Mutating a minibinder against a bacterial four-helix bundle protein

Target sequence: MKEYTKRRNINRGYMKLEVWQDAMELFKLTSGIMCGTPNVDFRLRGQILGSAQSIASNIAEGYCRRSINEYLYFLNVALGSSGEVMTRVIGVKLIGQLREKDFESFDELHYKVENKLLALVKSLQAKRSDAV

Starting binder sequence: SDDDEFREDIKDALKNMVELHRLYAKAKLEVVREARDAGDEEAASEVVRDFRSDFKRQERRFKSLADFGDVDADDLLDELRDEYDDFEDDVDSD

The predicted pose of the binder on its target:
Amino acid sequence: MKEYTKRRNINRGYMKLEVWQDAMELFKLTSGIMCGTPNVDFRLRGQILGSAQSIASNIAEGYCRRSINEYLYFLNVALGSSGEVMTRVIGVKLIGQLREKDFESFDELHYKVENKLLALVKSLQAKRSDAV
Amino acid sequence: SDDDEFREDIKDALKNMVELHRLYAKAKLEVVREARDAGDEEAASEVVRDFRSDFKRQERRFKSLADFGDVDADDLLDELRDEYDDFEDDVDSD
Repeated sequence: MKEYTKRRNINRGYMKLEVWQDAMELFKLTSGIMCGTPNVDFRLRGQILGSAQSIASNIAEGYCRRSINEYLYFLNVALGSSGEVMTRVIGVKLIGQLREKDFESFDELHYKVENKLLALVKSLQAKRSDAV
Repeated sequence: SDDDEFREDIKDALKNMVELHRLYAKAKLEVVREARDAGDEEAASEVVRDFRSDFKRQERRFKSLADFGDVDADDLLDELRDEYDDFEDDVDSD
């Protein structure tokens, strides 16, 4: 069981969400890749790190807001950040600045995160429609 | 109770904001150091400026969430600010 705080209570609240756990792992992976990629423009590295960080932070904040509409708002911001980070990492790959194994690892985990975000958005939209 | 769980979720999110921002600051600092080692001070300055902007936004989000949950988060906010001060010190010491 992964521990992200000294409380070791990963089984409560948003920390139970697989999408949040995967987003935290995606940030760690992205940080390791960017630190190991000497040819990538430094500004672009900074932007990639910021976009990756934003995914996890928006999932957690949206969950805490208690309104389906607010939760959806923050999840859509997280989806925007997911698209930003993927687009920039693809750009790095296309100009030959990213090892194939690093792109494959990033792509696989990013795919899991984005699909889980989309599924969560669809689930919340269905709950909102069923309330009518 | 549901209100106790709600406040605990808010507290956990605030702690997560502090920890994630600490990891983010460390990653950004490494980019700054690499840019300076390569002689690209303009890129280093831009990365630092972007981090400063991110911190200001993160501080506002922290306060907004703490207020939303009616949570006393002064110690966590001090921790967040201390981590920012550490970043600034590390940037200045290079």

Every structure here is computed, and every effect on binding is a prediction from the modelled interface, not a measurement.

1. Is D12N/M17I predicted to be better than the starting binder, worse or a tie? Better, and it becomes the working design. Neither position, both in the binder's first helix, had a steady target contact. N12 still has none, I17 grazes target A60, and binder E19 now meets target M24. These small changes do not clearly explain the gain.

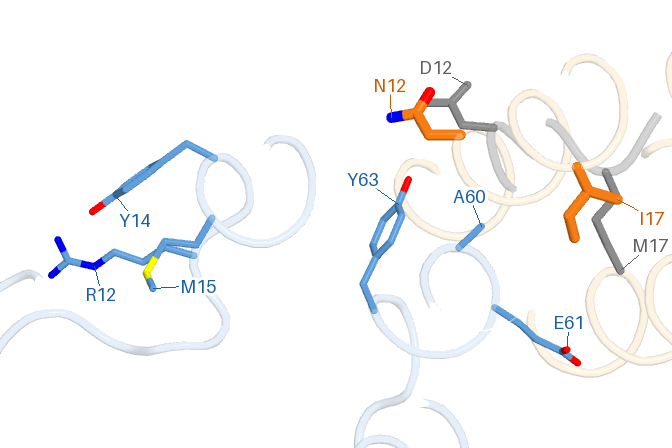
D12N/M17I near target R12, Y14, A60 and Y63, with old side chains gray, new ones orange and target residues blue. Each close-up shows one of several predicted models, with close polar atoms joined by dashes; the discussion ignores those that don't recur across predictions.

2. Should V31F/A43I bind more tightly or more loosely than the working design? Far more loosely, by prediction. Binder V31, in the first helix, and A43, in the second, both lay against target F42, with A43 also touching R43. The variant cannot be placed reliably, perhaps because larger side chains crowd this spot.

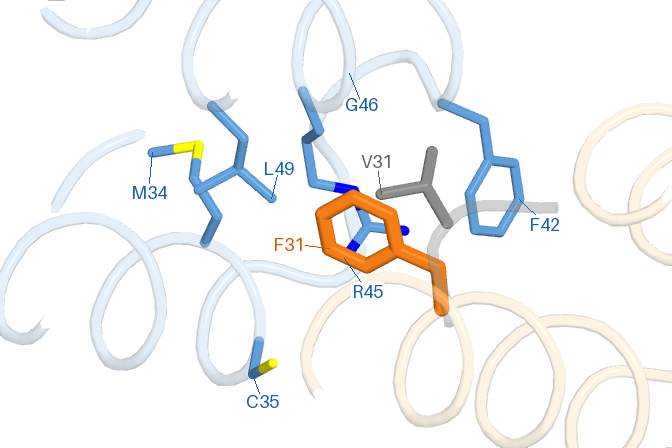
V31F with target C35, F42, R45 and L49.

3. Does E19M/A38S hold the target more tightly? Seemingly not; its modelled grip loosens greatly. Binder position 19 trades target M24 for W20, while S38 keeps alanine's contact with target F42. A hydroxyl may suit that ring less than plain alanine does, but either mutation could be responsible.

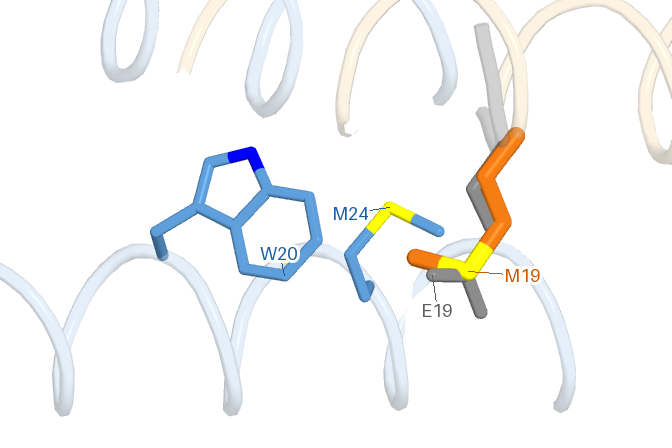
E19M with target W20 and M24.

4. How does F6W/A43S rate: better, worse or a tie? A predicted tie, so the working design stays. Binder W6 still rests against target R66 and adds a hydrogen bond to the backbone of C64. Binder S43 keeps target F42 but loses R43. The effects may cancel, or both may be small.

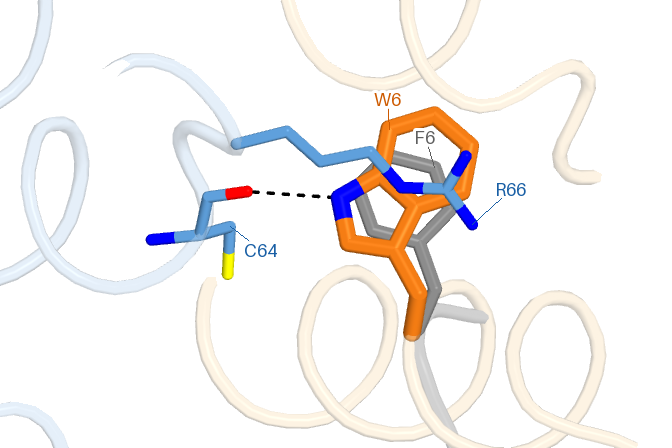
F6W with target C64 and R66.

5. Would E30S/A43G tighten or loosen binding? It is predicted to loosen it greatly. Binder E30 only brushed target C35, whereas A43 sat against target F42 and R43. No dependable complex emerges. Glycine removes the methyl group and tends to destabilize helices, making it a plausible but unproven cause.

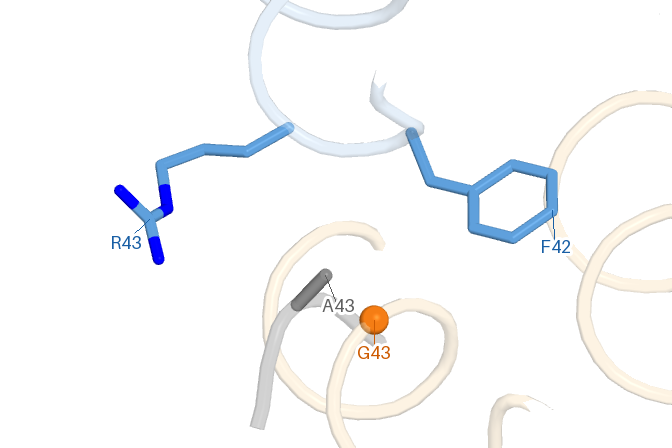
A43G with target F42 and R43.

6. Does A43R/E46Q grip more firmly? Apparently not; the computed hold is much weaker. Binder E46 formed a salt bridge with target R43, which binder A43 also touched. The mutations remove a negative charge and add a positive one beside that arginine. Repulsion could explain why the variant finds no convincing placement.

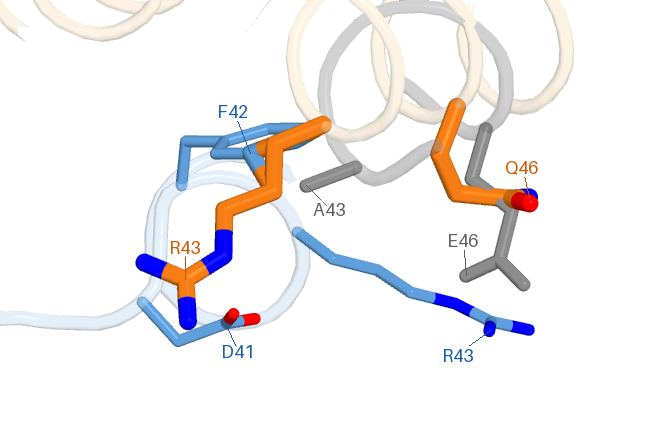
A43R/E46Q with target D41, F42 and R43.

7. Better, worse or level for I10F/A27T? Far worse, the prediction says. In the binder's first helix, I10 met target C64 and A27 met target L49. Both replacements are bulkier and may not fit, though the modelled complex is too uncertain to show a clash.

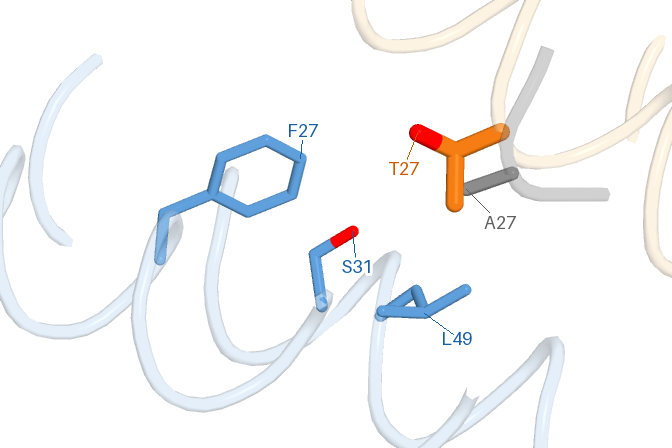
A27T with target F27, S31 and L49.

8. Is tighter or looser binding expected from L20F/E42D? Much looser. Binder L20 nestled among target M24, F27, Q53, A56 and S57. With phenylalanine there, S57 is lost and the binder shifts, separating its E19 from target M24, L23 from F27 and D3 from R66. Binder position 42 only skims target R43 before and after, so the rigid ring is the likelier cause.

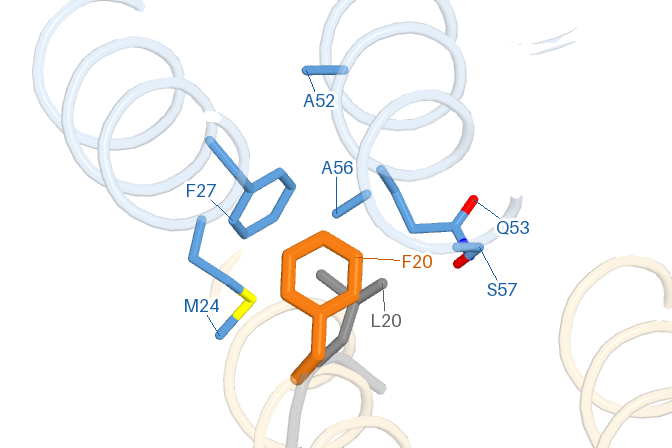
L20F with target M24, F27, Q53, A56 and S57.

9. Does H21M/K28I hold on more tightly? Seemingly yes, and this predicted gain makes it the working design. Binder K28 lay against target G46; I28 instead meets L49, a natural hydrophobic partner. Binder M21, like the histidine, has no steady contact. Binder Q58 gains a hydrogen bond to target S57, while binder D3 loses its salt bridge to target R66. I28 offers the more obvious explanation, but is not tested alone.

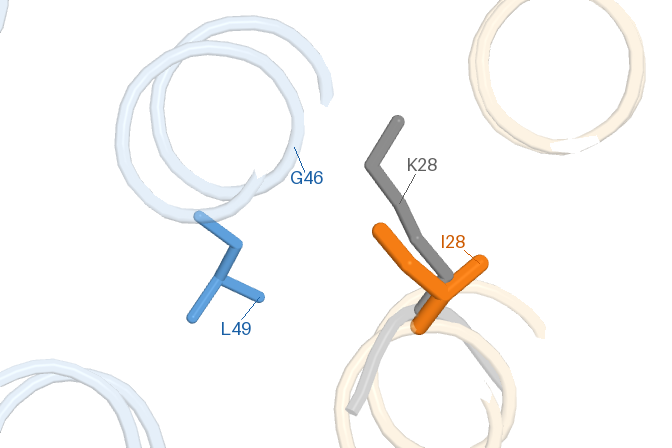
K28I with target G46 and L49.

10. Is L20P/L23M a predicted gain, loss or tie? A large loss. Binder M23 keeps leucine's contacts with target F27 and K28. Binder P20 retains only target M24, giving up F27, Q53 and A56. Proline probably underfills the site and may also distort the first helix.

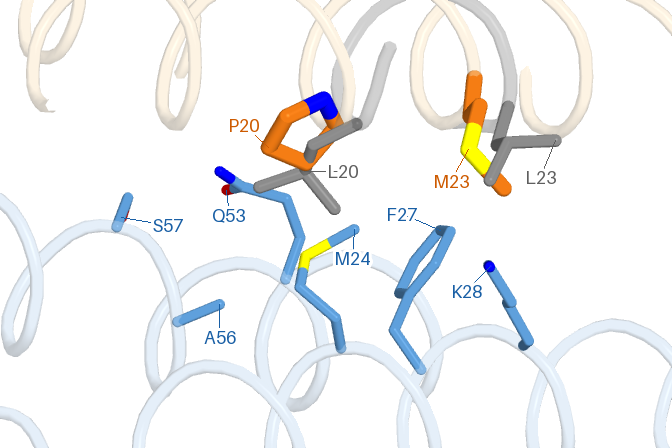
L20P/L23M with target M24, F27, K28, Q53 and A56.

11. Which way does L20F/V31I move binding? Toward a far looser predicted fit. Binder I31 touches target F42 and R45 as valine did, but F20 loses target Q53 and A56. Binder L23 also leaves target F27, and A27 and I28 leave L49. As in design 8, the ring seems to unseat its neighbors.

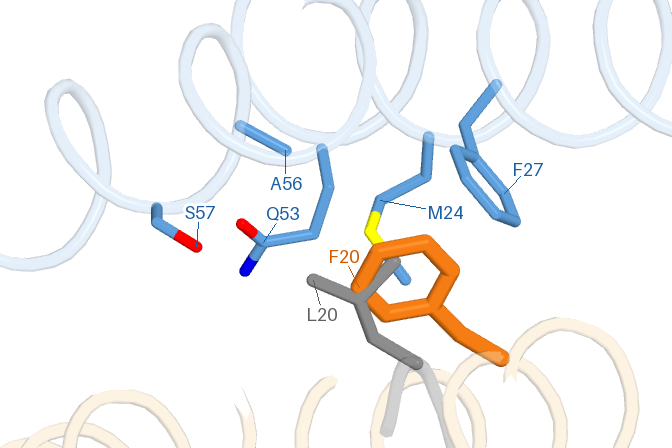
L20F with target M24, F27, Q53 and A56.

12. Does D9N/A35L take a firmer hold? Seemingly not; its predicted grip is far weaker. Binder D9 had no steady contact in the working design, while A35 sat against target F42. The variant has no trustworthy docked position. Leucine may be too large here, although the lost charge could also matter.

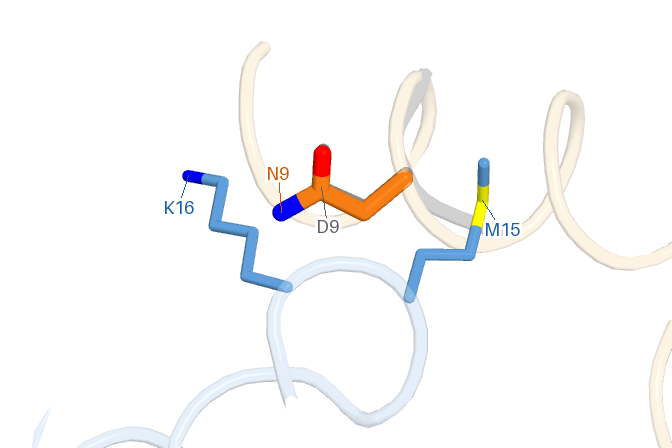
D9N near target M15 and K16, with the variant overlaid on the earlier design's pose.

13. Does L20A/L23W come out ahead, behind or even? Far behind, as modelled. Binder W23 preserves the contacts with target F27 and K28, but A20 reaches only target M24, losing F27, Q53 and A56. Alanine favors helices, so this suggests that position 20 must also fill space.

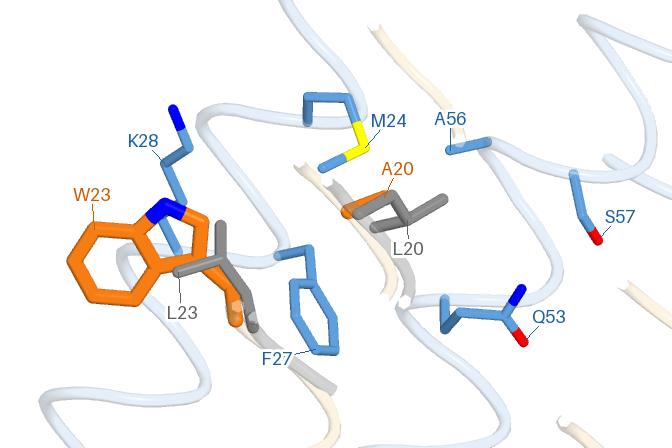
L20A/L23W with target M24, F27, K28, Q53 and A56.

14. Should A35P/R61N bind more tightly or more loosely? More loosely, by prediction. Binder P35 still touches target F42. In the second helix, R61 had a salt bridge to target E61 and a hydrogen bond to N58; neutral N61 only touches E61 and bonds to the backbone of S57. The binder shifts, gaining contacts with target L17 and W20 but losing those of its A38, E46 and Q58. Lost charge pairing or a proline-strained helix could be responsible.

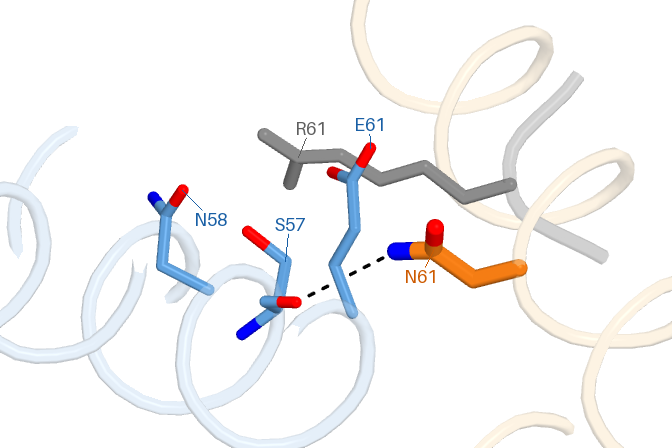
R61N with target S57, N58 and E61.

15. Does F6Y/F68Y cling more tightly? The prediction is yes, and it becomes the working design. Binder position 6 moves from target R8 to R66 and hydrogen-bonds to the backbone of C64. Binder F68 lay against target R66; Y68 lies against R65 and hydrogen-bonds to E70 and the R66 backbone. Binder D3 regains its salt bridge to target R66, M21 reaches Q53, and E30 meets C35. Tyrosine keeps the ring and adds a hydroxyl, which likely suits this polar loop, though neither mutation is isolated.

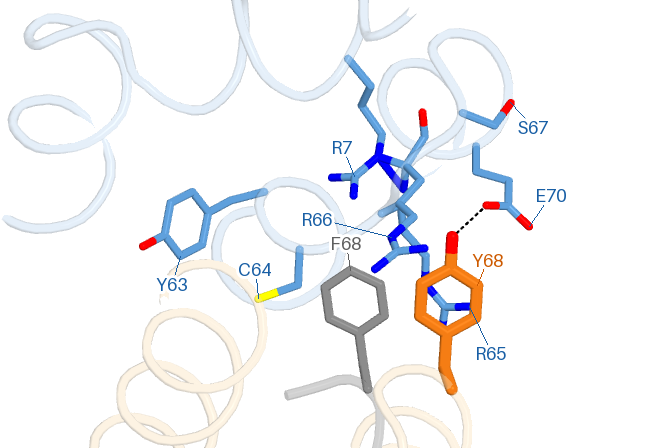
F6Y/F68Y with target C64, R65, R66 and E70.

16. Better, worse or a tie for L20I/A35L? Far worse, as computed. Binder L35 still touches target F42, but I20 loses target A56 and S57. Binder D9 parts from target Y63, Y24 from F27 and I28 from L49, while N12 and A13 pick up target Y14. Isoleucine's different branching or the extra bulk at 35 may upset the fit.

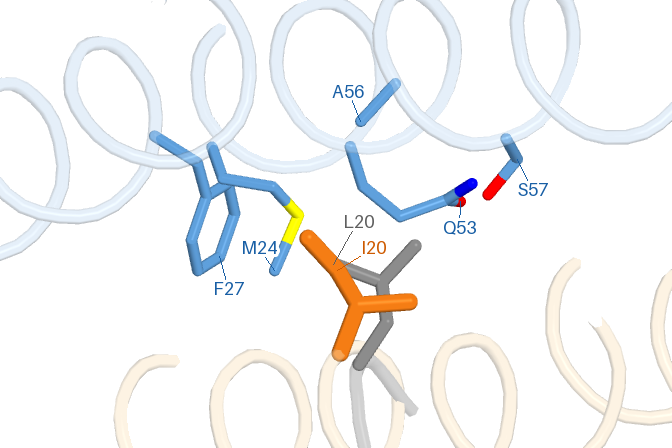
L20I with target M24, F27, Q53, A56 and S57.

The best overall is design 15, carrying F6Y/D12N/M17I/H21M/K28I/F68Y. It is predicted to bind far better than the starting binder, with a confidently modelled interface.

Final binder sequence: SDDDEYREDIKNALKNIVELMRLYAKAILEVVREARDAGDEEAASEVVRDFRSDFKRQERRFKSLADYGDVDADDLLDELRDEYDDFEDDVDSD

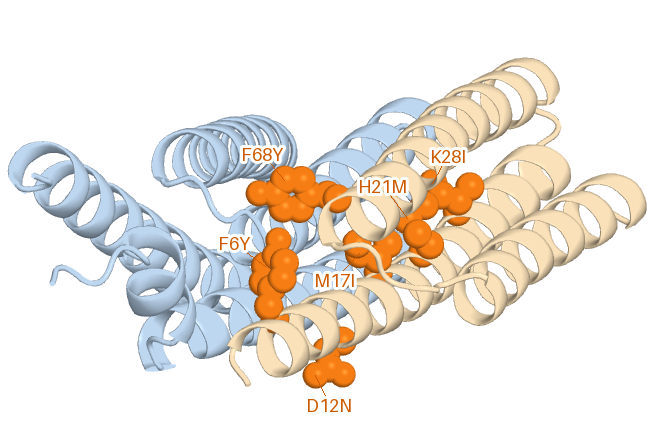
The final complex, with the target pale blue, the binder pale orange and side chains that differ from the start as orange spheres.

What does this target want from a binder? Since mutations came in pairs, the lessons for single positions are inferences. The predictions favor leucine at binder position 20, among target M24, F27, Q53, A56 and S57; every design with a smaller, aromatic or differently branched residue there fares far worse. Binder L23, Y24, A27 and I28 extend this largely hydrophobic surface across target F27 and L49.

Around target F42, the predictions favor compact side chains: binder V31, A35, A38 and A43, with serine apparently tolerated at 43. They also favor complementary charges, with binder D3, D9, E34, E46 and R61 facing target R66, R12, R45, R43 and E61 respectively, and tyrosines at binder 6 and 68 to hydrogen-bond around the target's R65–S67 loop. They disfavor added bulk near target F42, proline or glycine in the contacting helices, and the loss of those charge pairs.